The target is a DUF4168 domain-containing protein from the Bacteroidota/Chlorobiota group.

Target sequence: MLQRLFKSSCVGLIALAFAFTAPAFGQMPQQPDTTTLSASEVSQEQIDKAARIAAAVQSSMRAQQMKMRKQMKEKYGNPQEMDSTQKANARREMKRQQMRMRKQQMKMMQQESQKENMDPQMFRRIMRSAQQDSTLKKQIQQAMKAEMKKQQSQMQQNPNSQN

Starting binder: DEDARELAVLFGLLAGDAESAEDIETTYEVSVRFVRNSPDDLDDDDVEDLIEFFSMRFFFDTLAAAAASS

In silico complex, binder last:
Amino acid sequence: MLQRLFKSSCVGLIALAFAFTAPAFGQMPQQPDTTTLSASEVSQEQIDKAARIAAAVQSSMRAQQMKMRKQMKEKYGNPQEMDSTQKANARREMKRQQMRMRKQQMKMMQQESQKENMDPQMFRRIMRSAQQDSTLKKQIQQAMKAEMKKQQSQMQQNPNSQN
Amino acid sequence: DEDARELAVLFGLLAGDAESAEDIETTYEVSVRFVRNSPDDLDDDDVEDLIEFFSMRFFFDTLAAAAASS
């Protein structure tokens, strides 16, 4: 019940949160070095690069998140069975792990951006802009779909030849 | 117990591999509350860094899920 209501509000809240960070009260077009970009200000080449960077970063962070999930489950077991001390210890360790994952994400964004010859700050700016501009968001989604479809076609031709 | 449920979400024990938009959004909201509810353990810069981290992670996951289903 709470999760259902929270999920519905979460969709709306996340959209509102993106809108609040996006508009910054209309300052976006006035500060191009730190502001969001409109879809017309980002080239298709930049969109394609950003989509490949985002996909690579997401895949790497997803794998690390799954490993952390497994480790926390093995160490602490079922949270419903934990006492107050175990909960406090788990929360403290979870904070430390989230800080480590934050640092890993920044490192991955830098590395993947450099592979694409894109300034990491420009990549972050494009992705923040896509949170606020629905046209740019759709363009990046389409670019990611094309990349995933290309990877799927290669897997179907050679299902056992995973790179 | 609300604390136990929050930890279960943070551990990613909800829905296994589920990459539905609902699970991604639930994890994001719980993660933001988790950081905000424990300000004494983190300075303001660390709180801002983690909120940005969760925002970017949620956005990347949302884009990947949309691209895979579409």

All structures and effects on binding here are computed, not measured, and reflect how a structure prediction model judges the interface.

## Trial 1: T26S/F34T/F58H

In the starting binder, the first template, Phe34 lies against target Arg91, Met94 and Lys95, while Thr26 and Phe58 make no steady contact. The variant ranks far lower and is discarded. It cannot be placed reliably, perhaps because threonine is too small to cover the ring's patch.

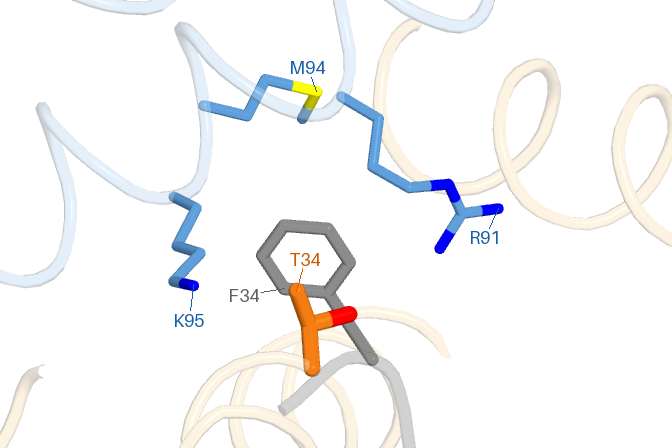
F34T beside target Arg91, Met94 and Lys95, with the old side chain gray, the new one orange and target residues blue. Dashes in these pictures mark polar contacts in a single prediction; the text goes by what most predictions agree on, which may be fewer bonds.

## Trial 2: F11W/E29G/L63K

Phe11 touches target Met72, Tyr76, Pro79 and Met94, Leu63 meets target Gln141 and Met144, and Glu29 has no regular partner. This combination is predicted to be strongly deleterious. No clear binding mode emerges. A bulkier ring, a helix-weakening glycine and a charge beside methionine are all plausible causes.

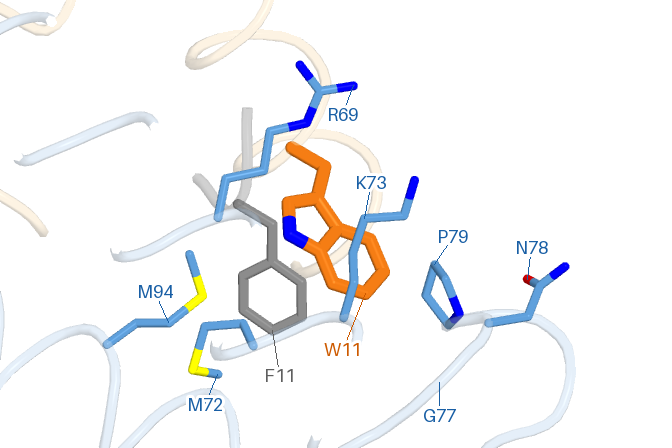
F11W near target Met72, Pro79 and Met94.

## Trial 3: E6W/G12W/A67Q

Glu6 forms a salt bridge with target Arg91, the Gly12 backbone hydrogen-bonds to target Arg69, and Ala67 rests on target Met144 and Lys145. A much weaker binder is expected. Its placement is uncertain, but tryptophan cannot keep the salt bridge and may strain the loop at position 12.

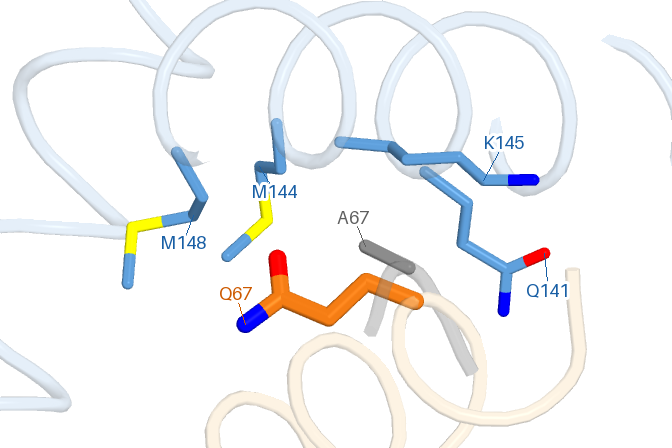
A67Q near target Met144 and Lys145.

## Trial 4: A4H/D23I/F60Q

Phe60 sits in a pocket of target Ala54, Val57, Gln58, Met109, Phe123 and Met127. Ala4 touches target Pro79 and Gln80, and Asp23 has no steady contact. The design ranks far lower, with no dependable pose. Polar glutamine probably suits the largely hydrophobic pocket poorly.

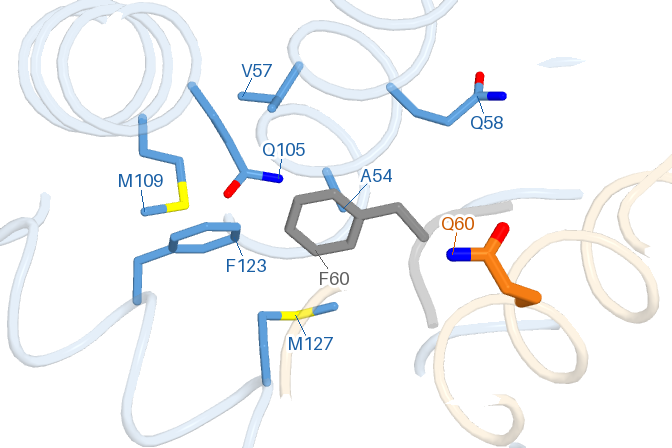
F60Q, overlaid on the template's pose, among target Val57, Met109, Phe123 and Met127.

## Trial 5: A4Q/D49Y/E52I

Ala4 adjoins target Pro79 and Gln80, Asp49 grazes target Arg102, and Glu52 pairs with target Arg124. Replacing them is predicted to be highly deleterious. The complex is poorly defined, possibly because two acids facing arginines disappear together.

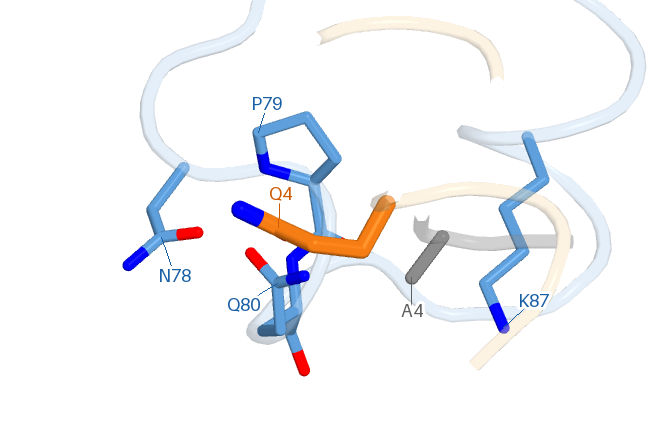
A4Q, overlaid on the template's pose, near target Pro79 and Gln80.

## Trial 6: D17L/F53Y/F60W

The Asp17 backbone bonds to target Arg62, Phe53 contacts target Met61, Met101, Arg102 and Gln105, and Phe60 fills its pocket. The variant is expected to be a weaker binder. Leu17 now meets target Arg69, and Tyr53 keeps the same partners. Trp60 trades target Ala54 and Gln58 for Gln105, suggesting that the larger ring seats less well.

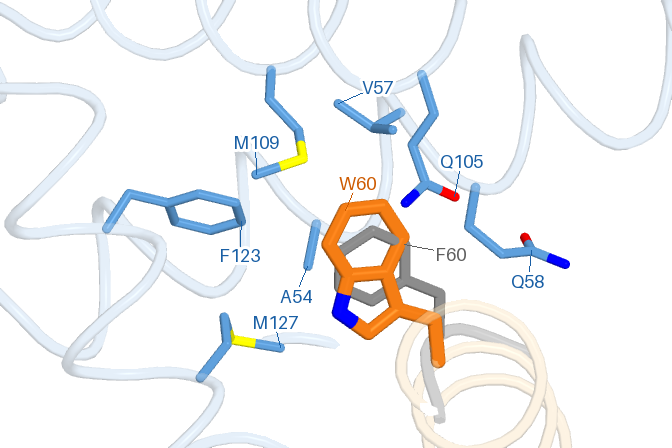
F60W among target Ala54, Gln58, Gln105 and Phe123.

## Trial 7: A4I/A66T/A67I

Ala4 faces target Pro79 and Gln80, Ala66 brushes target Gln141, and Ala67 meets target Met144 and Lys145. The result ranks far below the template. It finds no convincing position, so the contacts at 4 and 67 may lack room for branched side chains.

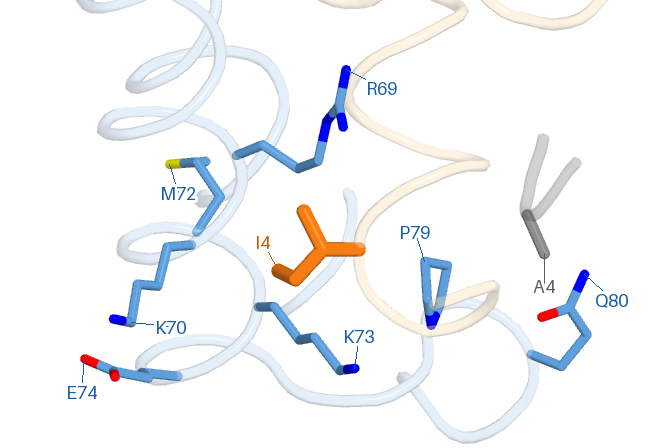
A4I, overlaid on the template's pose, near target Lys73, Pro79 and Gln80.

## Trial 8: L13F/E19Y/E25Q

In the loop after helix 1, Leu13 touches target Lys73 and Pro79, and Glu19 forms a salt bridge with target Arg62. Glu25 has no steady partner. These mutations are predicted to be beneficial, and all three enter the template.

Phe13 lies against target Arg69 and Pro79, while Tyr19 and Gln25 only skim target Arg62 and Gly12, respectively. The binder's Gly16 gains a backbone hydrogen bond to target Arg62, and its Ser38 stops packing against target Lys95. Aromatic faces suit arginine and proline, so better loop packing may outweigh the lost salt bridge, although no mutation is tested alone.

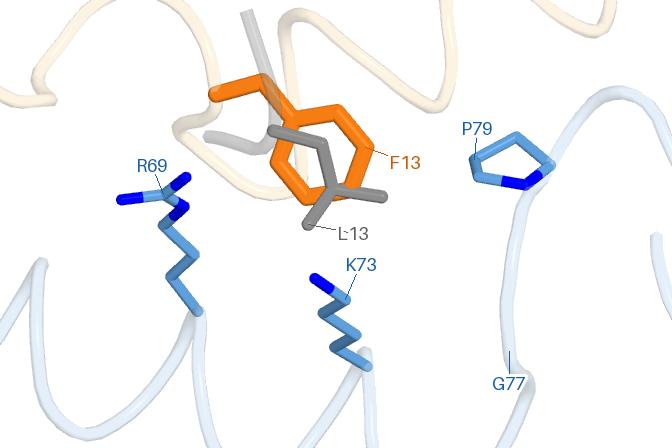
L13F beside target Arg69, Lys73 and Pro79.

## Trial 9: E29G/D49Y/A64K

In this template Asp49 forms a salt bridge with target Arg102, Ala64 touches target Gln58, and Glu29 remains unpartnered. The variant is expected to bind much more weakly, and its pose is unresolved. E29G and D49Y each appear in an earlier large loss, which casts suspicion on both without separating them from A64K.

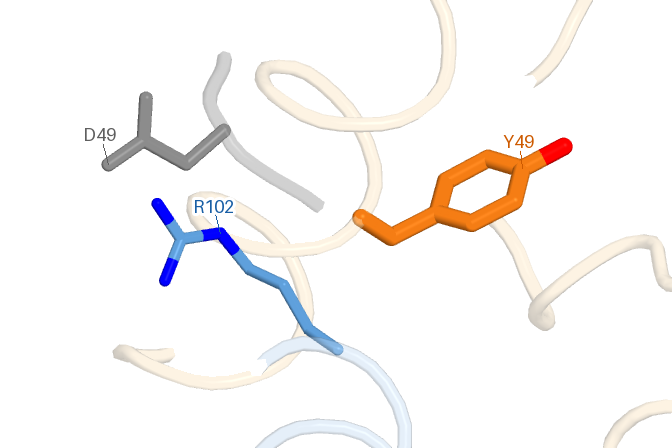
D49Y, overlaid on the template's pose, beside target Arg102.

## Trial 10: F11M/S55K/F59I

Phe11 contacts target Met72, Tyr76, Pro79, Met82, Ala90 and Met94. On helix 3, Ser55 grazes target Gln131, and Phe59 covers target Met127, Ala130, Gln131 and Lys137. This design ranks higher and becomes the template.

The pose shifts. Met11 nestles among target Met72, Pro79, Met82 and Met94, Ile59 meets target Met127, Arg128 and Gln131, and Lys55 has no steady contact. Binder Leu7, Phe13 and Ala15 pick up target Met82, Lys73 and Gln65, respectively. Replacing two rigid rings with slimmer hydrophobic groups may let the whole binder settle better.

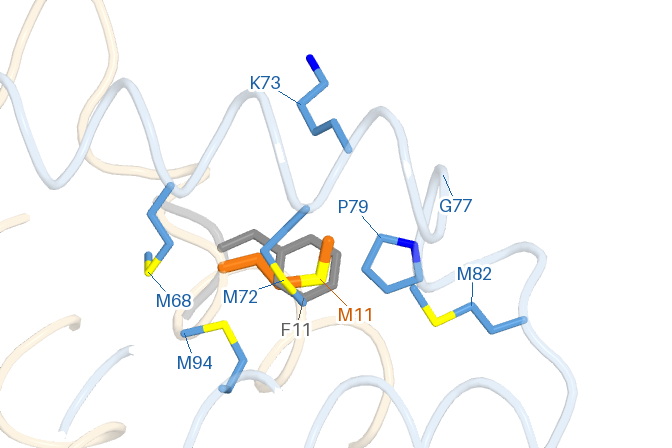
F11M among target Met72, Pro79, Met82 and Met94.

## Trial 11: V9I/A18L/D46E

Val9 and Ala18 make no lasting contact, and Asp46 just reaches target Met99. The set is predicted to be deleterious. Glu46 engages that methionine more fully, but binder Ala15, Leu42 and Arg57 lose their packing with target Gln65, Lys95 and Met61, respectively. Extra bulk may disturb the interface indirectly.

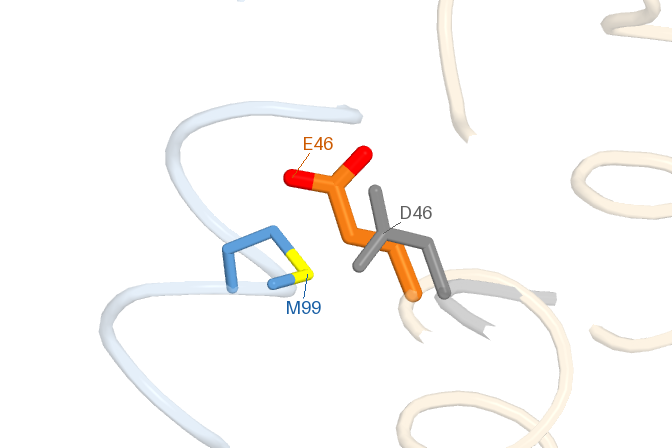
D46E beside target Met99.

## Trial 12: V35A/D49A/F60L

Val35 brushes target Gln98, Asp49 pairs with target Arg102, and Phe60 occupies the pocket around target Phe123. Shrinking all three gives a design that ranks far lower. No reliable complex is predicted, plausibly because the salt bridge is gone and leucine underfills the pocket.

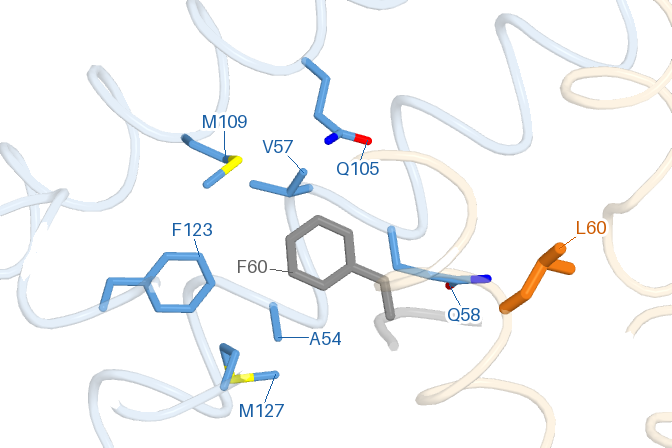
F60L, overlaid on the template's pose, among target Val57, Met109, Phe123 and Met127.

## Trial 13: F13L/F60W/A68G

Phe13 covers target Arg69, Lys73 and Pro79, Phe60 holds its pocket, and Ala68 lightly touches target Met148. This is expected to be a much weaker binder. Leu13 loses target Arg69, Trp60 loses target Ala54 and Met127, and Gly68 has no steady partner. Binder Met11 also leaves target Met82 and Met94. As in trial 6, tryptophan seems to fit the pocket poorly.

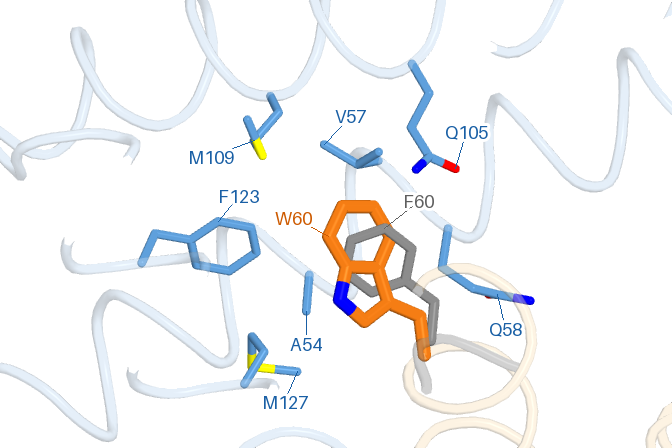
F60W among target Ala54, Val57, Phe123 and Met127.

## Trial 14: E52A/F53Y/I59E

Glu52 now pairs with target Arg128, Phe53 contacts target Met61, Met101, Arg102 and Gln105, and Ile59 touches target Met127, Arg128 and Gln131. The changes are predicted to be strongly deleterious. The salt bridge vanishes, Tyr53 loses target Met61, and Glu59 keeps only target Gln131. The new acid apparently replaces neither the old charge pair nor isoleucine's packing.

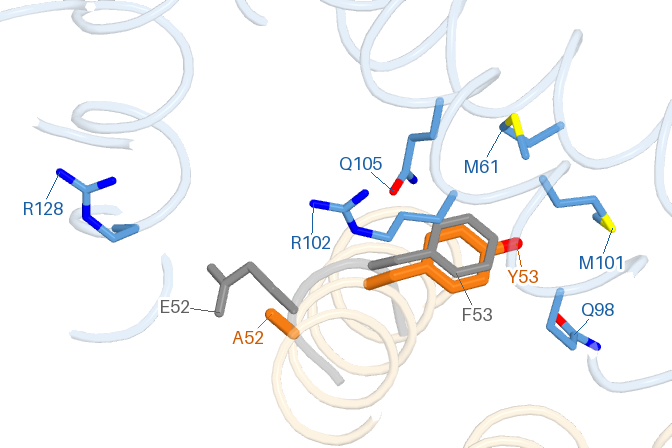
F53Y and E52A near target Met61, Met101, Arg102 and Arg128.

## Trial 15: L10F/Y19W/F54L

Leu10, Tyr19 and Phe54 rest against target Met94, Arg62 and Gln98, respectively. The variant ranks far lower. Phe10 extends to target Gln98 as Leu54 lets go of it. Trp19 stays on target Arg62, but binder Ala15 loses its hydrogen bond there, and Asp41 loses its salt bridge to target Lys95. The redistributed bulk may displace both loops.

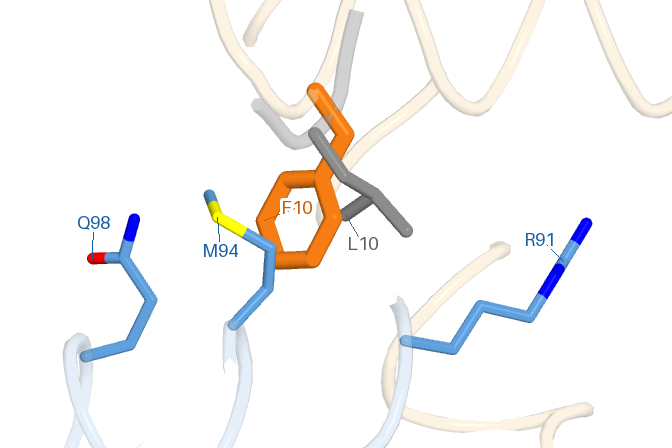
L10F near target Arg91, Met94 and Gln98.

## Trial 16: S38K/E48Y/A66I

Ser38 skims target Lys95, Glu48 has no steady contact, and Ala66 touches target Gln141. Much weaker binding is expected. Tyr48 gains no partner and Ile66 keeps the same one, while Lys38 lands near target Arg91, making charge repulsion the likeliest explanation.

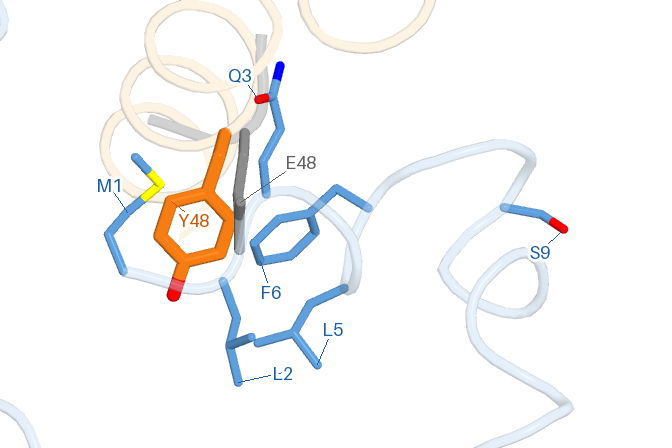
E48Y with target Met1, Leu2, Leu5 and Phe6.

## Trial 17: L10I/Y19F/I59V

Leu10 meets target Met94, Tyr19 meets target Arg62, and Ile59 spans target Met127, Arg128 and Gln131. These conservative mutations rank lower. Ile10 keeps its contact and Phe19 adds target Gln58, but Val59 no longer reaches target Arg128, and binder Ala15 loses target Arg62 and Gln65. Those losses probably outweigh the gains.

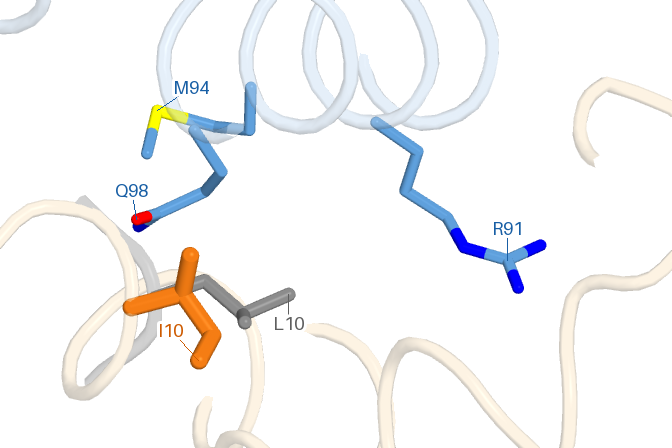
L10I near target Arg91, Met94 and Gln98.

## Trial 18: L10V/M11L/F54D

Leu10 touches target Met94, Met11 sits among target Met72, Pro79, Met82 and Met94, and Phe54 leans on target Gln98. The combination is predicted to be highly deleterious. In a shifted pose Val10 keeps its partner, Leu11 loses target Pro79 and Met82, and Asp54 makes no steady contact. The shorter side chains likely lack the necessary reach.

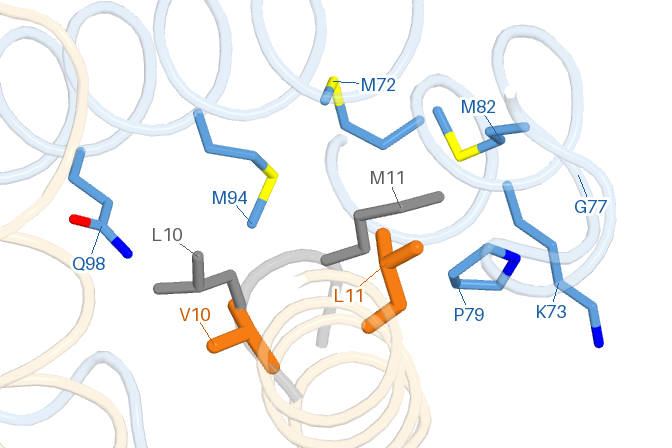
M11L and L10V near target Met72, Pro79, Met82 and Met94.

## What the predictions favor

The best design comes from trial 10, carries F11M/L13F/E19Y/E25Q/S55K/F59I, and ranks far above the start, with a confidently predicted interface.

Final binder: DEDARELAVLMGFLAGDAYSAEDIQTTYEVSVRFVRNSPDDLDDDDVEDLIEFFKMRFIFDTLAAAAASS

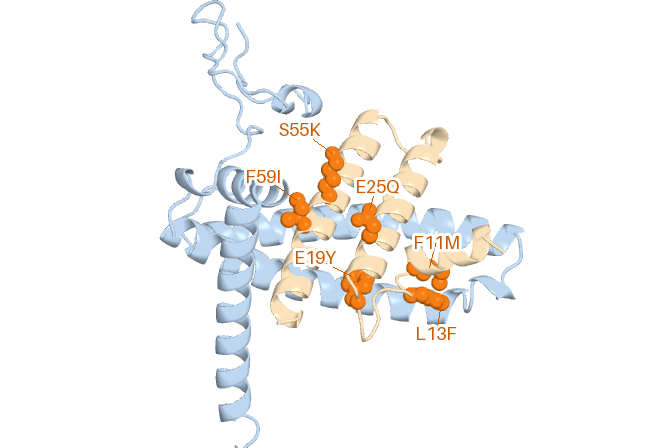
The final complex, with the target pale blue, the binder pale orange and side chains that differ from the start as orange spheres.

Because mutations come in threes, preferences at single positions are inferences. The predictions favor hydrophobic side chains sized to this target's methionine-rich patches. On binder helix 3, that means Phe60 in the pocket around target Phe123, Phe53 against target Met61 and Met101, and Ile59 on target Met127, supported by binder Phe54 and Leu63. Elsewhere on the binder they favor Leu10, a flexible Met11, and aromatic rings at 13 and 34. Tyr19 goes with a loop whose backbone hydrogen-bonds to target Arg62.

The target's basic residues are best met with acids: binder Asp41, Asp49 and Glu52 pair with target Lys95, Arg102 and Arg128. The predictions argue against a positive charge at binder position 38, charges at the packing positions 54, 59 and 63, larger residues in place of Ala4 or Ala67, glycine within helices, and tryptophan, leucine or glutamine in place of Phe60.